# A minibinder against Nitrospira single-stranded DNA-binding protein

The target is the single-stranded DNA-binding protein of Nitrospira sp.

Target sequence: MTKSNNFNHCLFEGFVTHLPEYYPEKGKLLCFSIAVNADHVSDKVDNPMYLDVKVSGISEAQAKALVQGHEVRVIGHLQSKTWKRGDEKSQRYIHLYVPDPMMLTLLAKPKRVTTEPLVDTPSAPELVSA

Starting binder sequence: GYLSDEQVERIQDPSISLLVRINLARSYAVDAFRAGDYRALEQLEALLDRITRGKKMSSSTRSAKVAAESFLRQARRAR

A model of the two together, with the target as the first chain:
Amino acid sequence: MTKSNNFNHCLFEGFVTHLPEYYPEKGKLLCFSIAVNADHVSDKVDNPMYLDVKVSGISEAQAKALVQGHEVRVIGHLQSKTWKRGDEKSQRYIHLYVPDPMMLTLLAKPKRVTTEPLVDTPSAPELVSA
Amino acid sequence: GYLSDEQVERIQDPSISLLVRINLARSYAVDAFRAGDYRALEQLEALLDRITRGKKMSSSTRSAKVAAESFLRQARRAR
Repeated sequence: MTKSNNFNHCLFEGFVTHLPEYYPEKGKLLCFSIAVNADHVSDKVDNPMYLDVKVSGISEAQAKALVQGHEVRVIGHLQSKTWKRGDEKSQRYIHLYVPDPMMLTLLAKPKRVTTEPLVDTPSAPELVSA
Repeated sequence: GYLSDEQVERIQDPSISLLVRINLARSYAVDAFRAGDYRALEQLEALLDRITRGKKMSSSTRSAKVAAESFLRQARRAR
């Protein structure tokens, strides 16, 4: 009897915490982390929750569109890896794997802070609500 | 409102894998729910049913379908 797979399907939204890293040689892989904010959580858990994300098959142009502070929506499944460093204890590492770049959605852009004079430069943030 | 023509076309496009199309429907449902666009939510429910009826699905695709259906059900009840 073949074992059935368990459900493993997640949707997260969050803000990119660091500059994404792009590895075209690893199947066009974009790696980044998101900070997932919750409106109400127990004081016994961290808020935000940080989640590592890997997006496969993304073009360089699409990868470059993703910058630190960008709000994103990601859909995929969690993967766990156990690895050792020499003789050290094995460590468990969890990330969200996004198998198709259509499952990465760019939402709000990061707010730009301008230090230039107002006289001749319209450097307004590109946050659109409505 | 309603889903855009492009959104509807992508969900129904057989050149896009069924898993991705289900996930697109779920992603659009989040947007529709936040906008209070219950007509779009009804459209998504119908499209999701249409594209998955009678289809052989891997475990991961079935998981995506269940998650999308669960969200749409919760969105309807939160109304």

All structures and outcomes reported here come from computation, not from measurement.

## Helices 2 and 4 at target F7, H9 and R73

According to the prediction, D31N/A64D makes the binder far worse at holding the target than the starting design. Originally, D31 on binder helix 2 forms a salt bridge with target R73, and A64 on helix 4 rests against target H9. The mutant cannot be placed reliably on the target. Neutralizing the salt bridge and crowding a carboxylate against the histidine are both plausible causes, and neither mutation is kept.

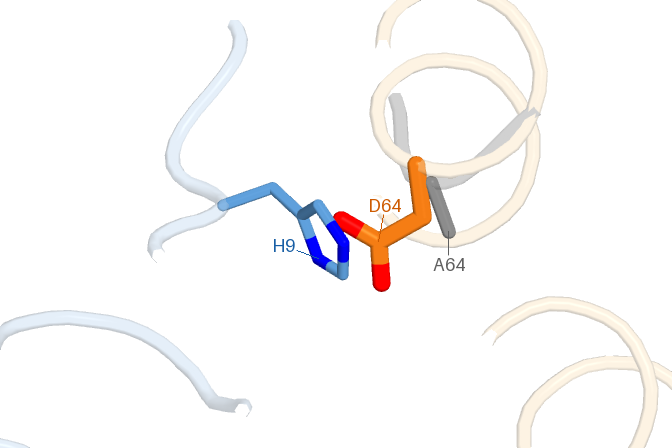
A64D near target H9, with the mutant laid onto the earlier design's pose, the old side chain gray, the new one orange and the target residue blue. Only one of the repeated predictions is pictured each time, with dashes for its possible hydrogen bonds; only those that persist from model to model count as bonds in the text.

The binder with A64Q/A67K is predicted to fall far short of the starting design, which stays in place. Both alanines lie against target H9, and with longer polar side chains no dependable binding arrangement emerges. Helix 4 may approach the target too closely here for one or both replacements.

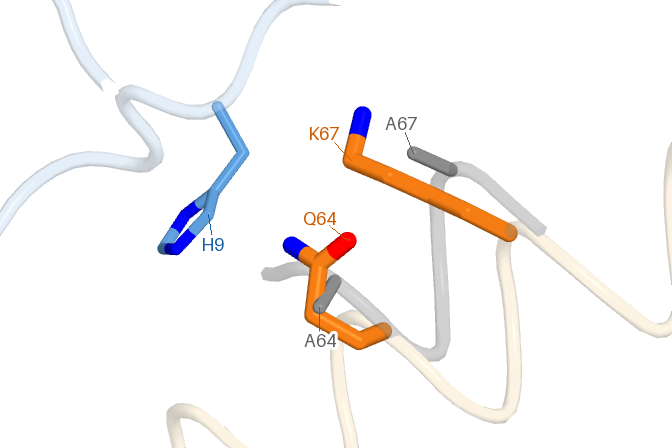
A64Q and A67K beside target H9.

Versus the starting design, S63D binds better in the prediction. Binder position 63, on helix 4, contacts target F7 as either serine or aspartate, so the contacts do not explain the gain. This mutant becomes the best design so far.

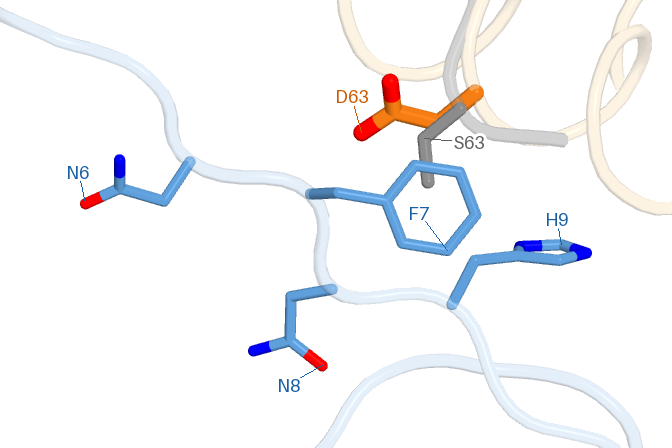
S63D with target N6, F7, N8 and H9.

## Around target H9, L11 and M102

The next mutant, R10D, is computed to underperform the best design so far and is set aside. R10, on binder helix 1, only grazes target M102, and the aspartate makes no lasting contact. So marginal a contact explains little, although the charge reversal could alter the helix or its longer-range electrostatics.

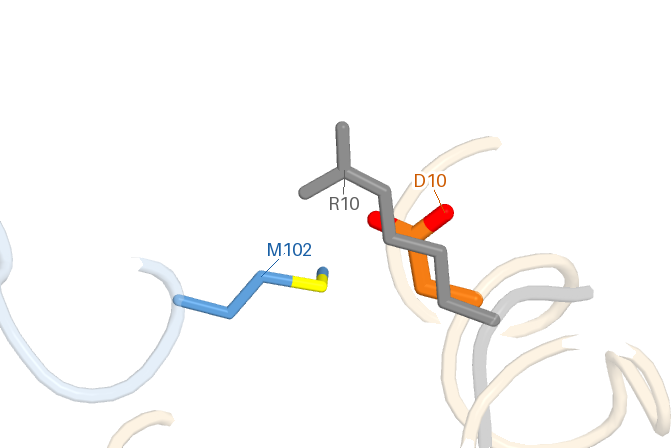
R10D and target M102.

R26M/V30F leaves predicted affinity about unchanged. On binder helix 2, methionine keeps the contact of R26 with target L11 but gives up its hydrogen bond to target H9. Where V30 touches only target R73, phenylalanine also reaches L11 and E13, and binder D63 gains a hydrogen bond to the backbone of target N8. The gains and losses may offset each other, and the pair is not retained.

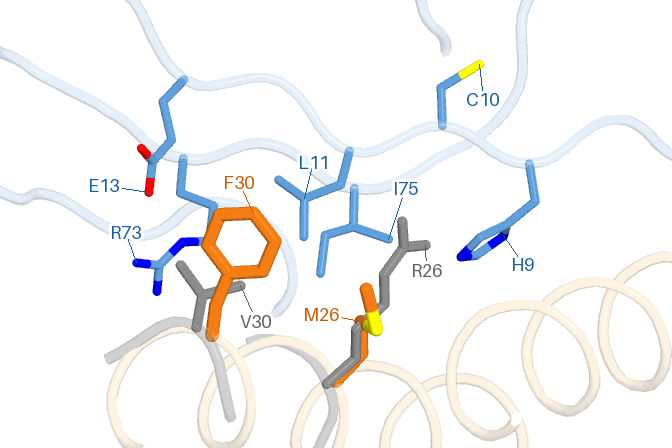
R26M and V30F among target H9, C10, L11, E13, R73 and I75.

The N23M change seems to hurt predicted binding severely and is dropped. N23, on binder helix 2, hydrogen bonds to target H9 while fitting against target I75 and M103, and the mutant yields no trustworthy complex. Methionine could suit those hydrophobic neighbors, so the loss suggests that the amide's hydrogen bond or its compact size is important.

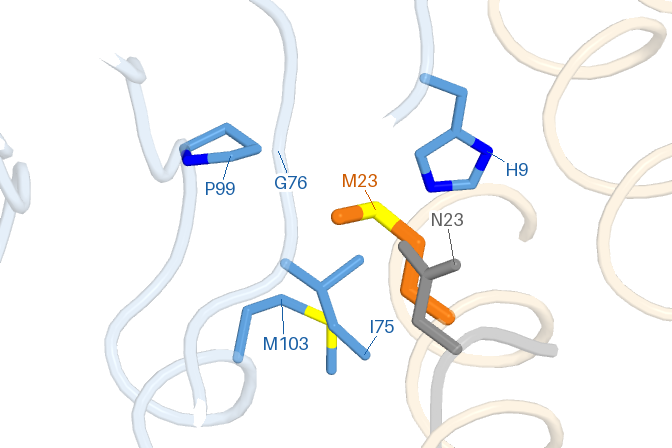
N23M with target H9, I75, G76, P99 and M103.

According to the prediction, R10D/R26L makes the binder better at holding the target. Binder D10 only brushes target M102, while L26 keeps the contact with target L11 and loses the arginine's hydrogen bond to target H9. Because R10D alone is unfavorable in the same background, the gain probably comes from leucine, a good nonpolar match for L11. The bond from binder D63 to the target N8 backbone also appears, though it accompanies R26M/V30F without a net benefit. Both mutations are carried forward with S63D.

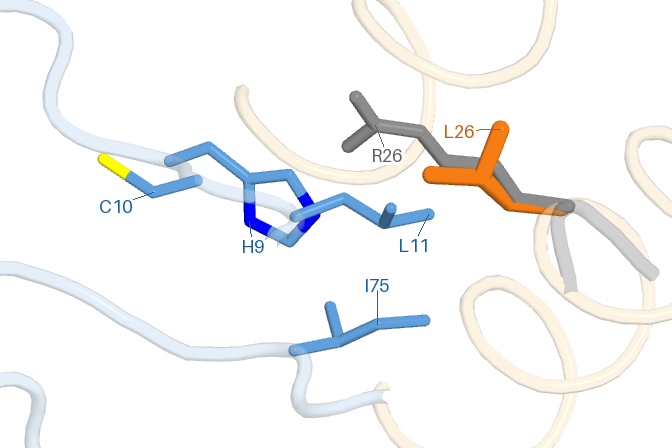
R26L with target H9, C10, L11 and I75.

The binder with L19E/A67F is expected to outbind the best design so far. On helix 4, A67 touches only target H9, whereas phenylalanine spans target F7, H9 and L11, and binder L26 now reaches target I75 as well. On helix 2, L19 has a faint contact with target P99, and glutamate has no stable partner. An aromatic ring covering this largely nonpolar patch is the likelier source of the gain, but neither mutation is tested alone. Both are kept.

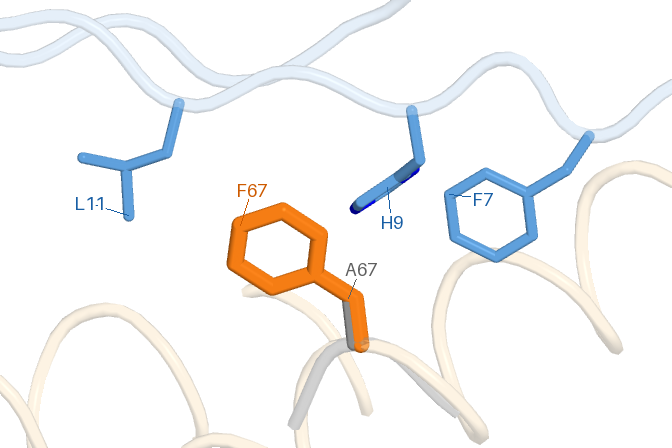
A67F with target F7, H9 and L11.

## Contacts with target N5, M103 and R73

Versus the best design so far, L24K/S59R binds worse in the model and is not adopted. L24, on binder helix 2, lies against target M102 and M103. Lysine retains M102 and hydrogen bonds to its backbone, but loses M103. On helix 4, S59 touches and hydrogen bonds to target N5, and arginine bonds to that residue's backbone. Binder S27 also gains a hydrogen bond to target T105. The new polar contacts may not repay the lost hydrophobic packing, although either mutation could be responsible.

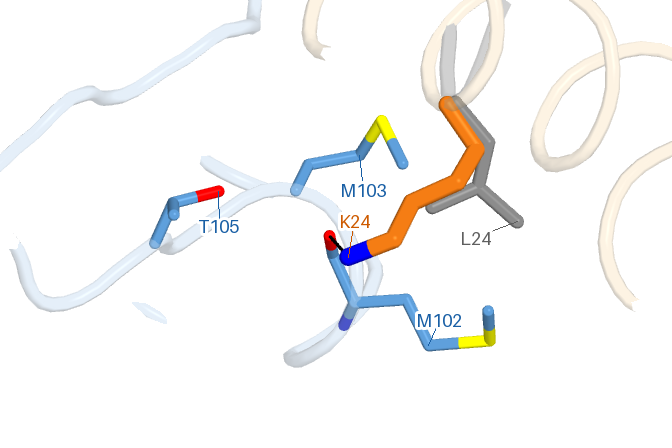
L24K with target M102, M103 and T105.

The D31E mutant is computed to underperform the best design so far by a wide margin. Glutamate preserves the salt bridge to target R73 and also leans against that residue, but the backbone hydrogen bond between binder S27 and R73 disappears. The extra methylene probably disturbs a closely fitted polar network, so matching the charge is not enough. Aspartate stays.

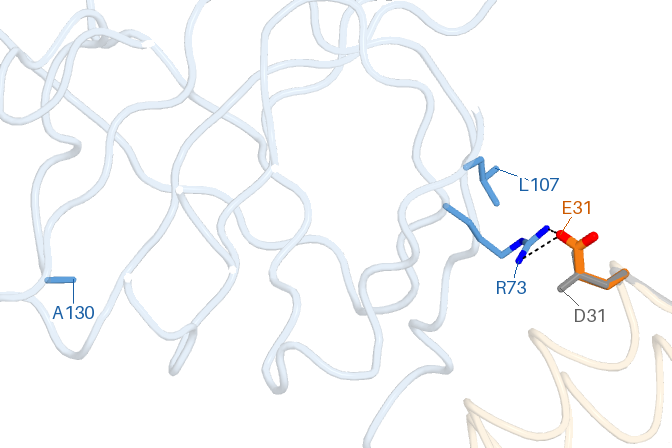
D31E with target R73, L107 and A130.

## The binder's surface, its loops and the F7 contact

Q12L keeps modelled affinity about where it is. Neither glutamine nor leucine at this site on binder helix 1 makes a persistent contact with the target, so the added hydrophobic surface presumably has no partner. The mutation is not carried forward.

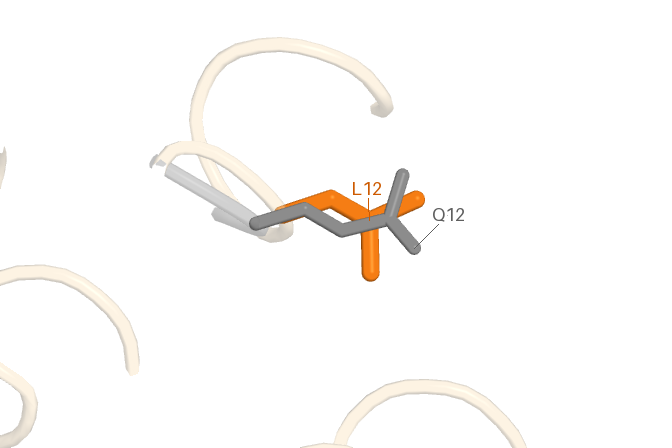
Q12L, with no target residue close enough to be drawn.

The A78Q change seems to do essentially nothing to predicted binding and is also left out. The position lies at the end of binder helix 4, where neither the methyl group nor the longer amide side chain engages the target consistently.

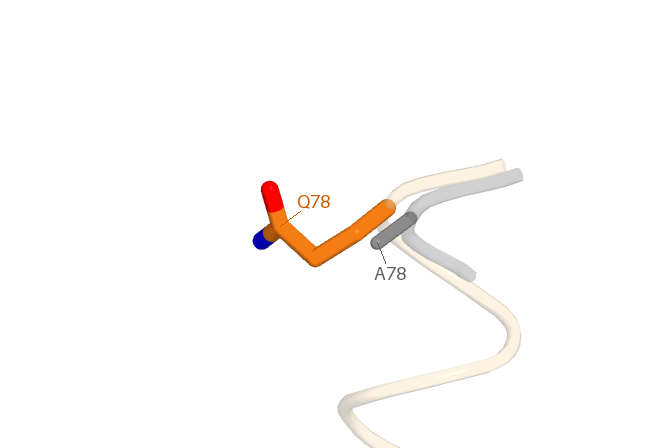
A78Q, with no target residue near enough to show.

According to the prediction, V66L makes the binder about as good at holding the target as before. V66, on binder helix 4, sits against target F7, while leucine only skims the ring. This contact apparently tolerates some loosening, and valine is retained.

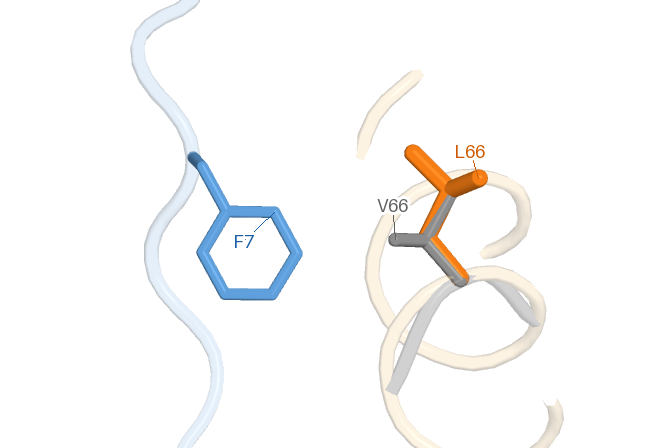
V66L beside target F7.

The binder with I16Q/S58D is predicted to underperform the best design so far, and the pair is discarded. Both positions are in binder loops. Residue 16 contacts target M102 as either isoleucine or glutamine, and residue 58 has no regular partner in either form. A polar amide may suit methionine less well than isoleucine does, but the contacts do not settle the cause, and S58D could act indirectly.

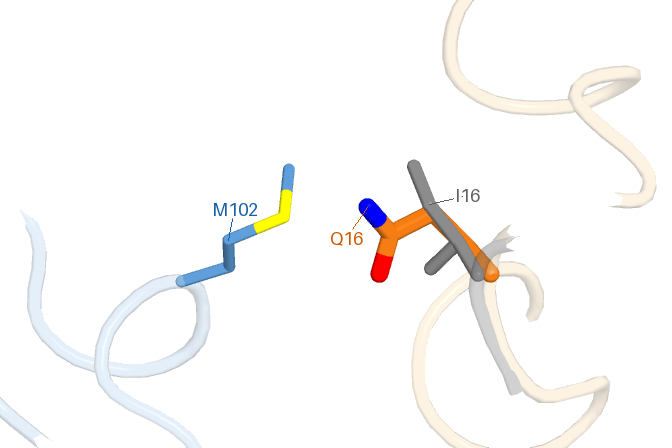
I16Q beside target M102.

## The helices over the target's strands

Versus the best design so far, S27Y is modelled to bind far worse and is rejected. S27, on binder helix 2, is tied to target R73 by hydrogen bonding that includes a backbone interaction. With tyrosine, the binder's position on the target becomes uncertain. Tyrosine also has a hydroxyl, but its ring probably cannot fit where serine does.

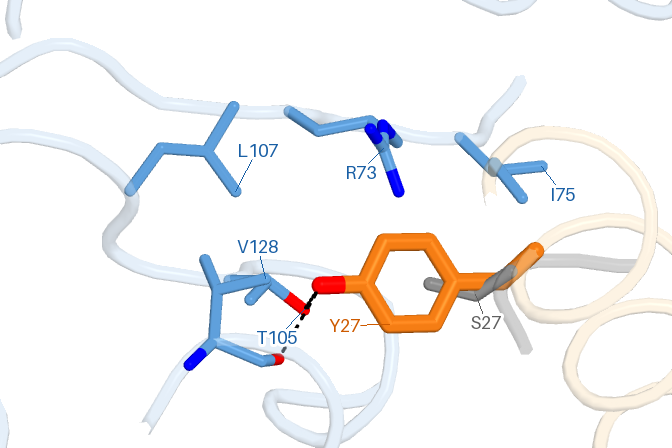
S27Y with target R73, I75, T105, L107 and V128.

The L24R/D31E mutant falls far below the best design so far in predicted binding and is not kept. Arginine at binder position 24 stays against target M102 and hydrogen bonds to its backbone and to target T105, but loses the leucine's contact with M103. Binder E31 keeps the salt bridge to target R73, while the backbone hydrogen bond between binder S27 and R73 is again lost. D31E alone causes a large drop, so it could account for this one, and the effect of L24R remains unclear.

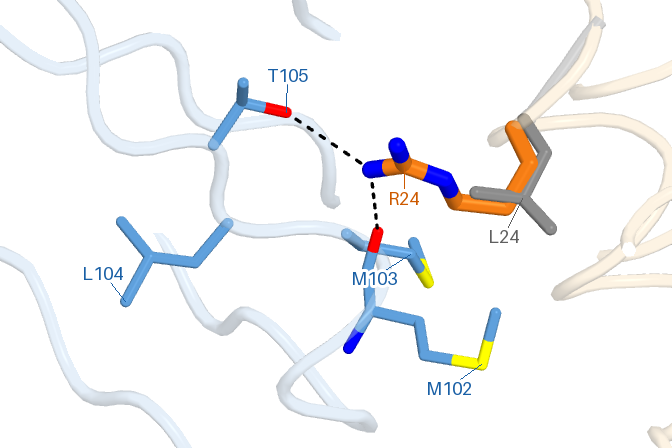
L24R with target M102, M103, L104 and T105.

A35G/F67L lowers the computed affinity, and neither mutation is adopted. Binder F67 covers target F7, H9 and L11, whereas leucine meets H9 and C10, and binder D63 and A64 pick up contact with H9. Position 35 has no sustained target contact before or after. Reduced coverage of F7 and L11 is a reasonable explanation, but glycine may also destabilize binder helix 2.

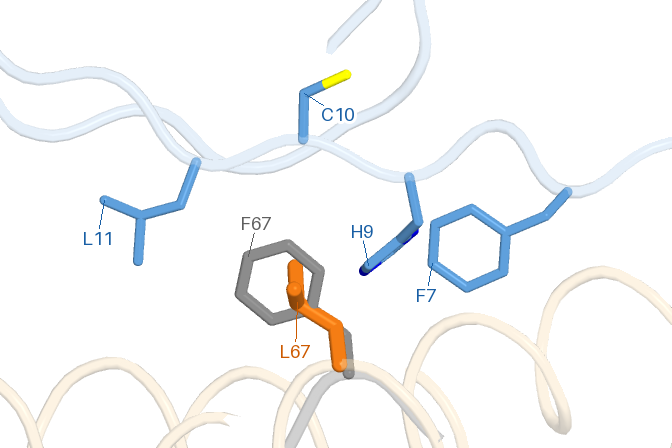
F67L with target F7, H9, C10 and L11.

The L26I/R34N change seems to hurt predicted binding, so the design stays as it is. On binder helix 2, isoleucine keeps the leucine's contact with target I75 but loses L11, perhaps because it branches closer to the backbone. Replacing R34 removes a salt bridge to target E13, along with a close approach to the like-charged target R73, and asparagine finds no steady partner. Either the lost packing or the lost salt bridge could explain the decline.

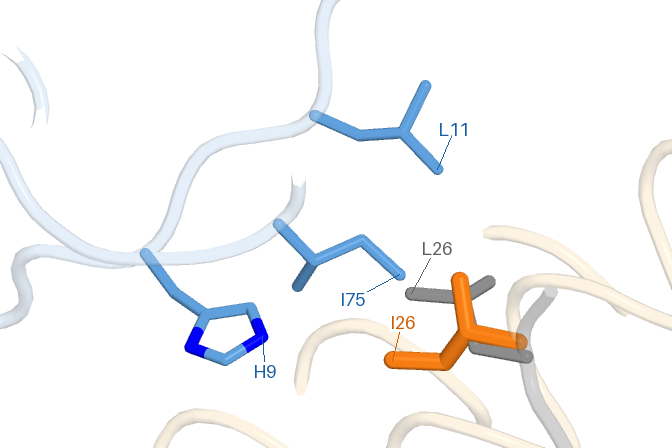
L26I with target H9, L11 and I75.

## The interface as a whole

The best design overall carries R10D/L19E/R26L/S63D/A67F. It is predicted to bind far better than the starting design, and its interface is modelled with confidence.

Final binder sequence: GYLSDEQVEDIQDPSISLEVRINLALSYAVDAFRAGDYRALEQLEALLDRITRGKKMSSSTRDAKVFAESFLRQARRAR

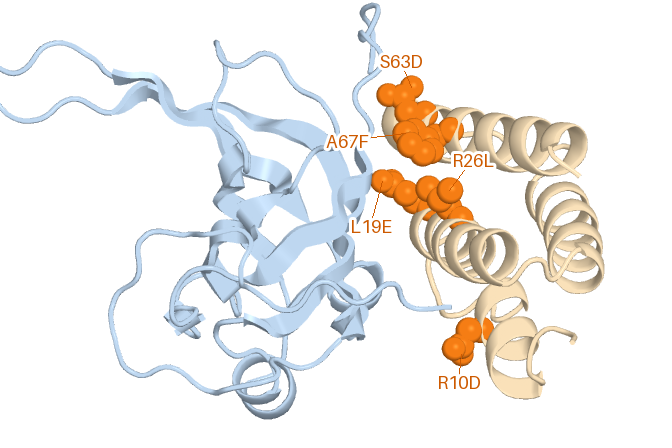
The final complex, with the target pale blue, the binder pale orange and the side chains that differ from the start as orange spheres.

The predictions favor short, closely fitted polar side chains along binder helix 2: asparagine at 23 for target H9, and serine at 27 and aspartate at 31 for target R73. Each larger replacement tested alone at these positions is very costly, even glutamate for aspartate. Arginine at 34 adds a salt bridge to target E13, although its contribution is not isolated.

Around these residues, the predictions favor nonpolar packing. Leucine at binder position 26 meets target L11 and I75, phenylalanine at 67 covers target F7, H9 and L11, and binder I16, V20 and L24 gather around target M102, with L24 also reaching M103. The evidence for positions 16, 24, 26 and 67 comes from double mutants, and V20 is never varied. Along the target's N-terminal loop, aspartate is preferred to serine at binder position 63, where it touches target F7 and bonds to the N8 backbone. Binder S59 meets target N5, and position 66 accepts valine or leucine.

The predictions argue against added bulk at binder positions 23, 27 and 31. Less certainly, they also disfavor larger polar residues at 64 and polar or charged replacements at 16 and 24, which face the target's methionines. The mutations tested away from the interface at 12 and 78 offer no gain, and D10 and E19 are carried along without evidence that either helps by itself.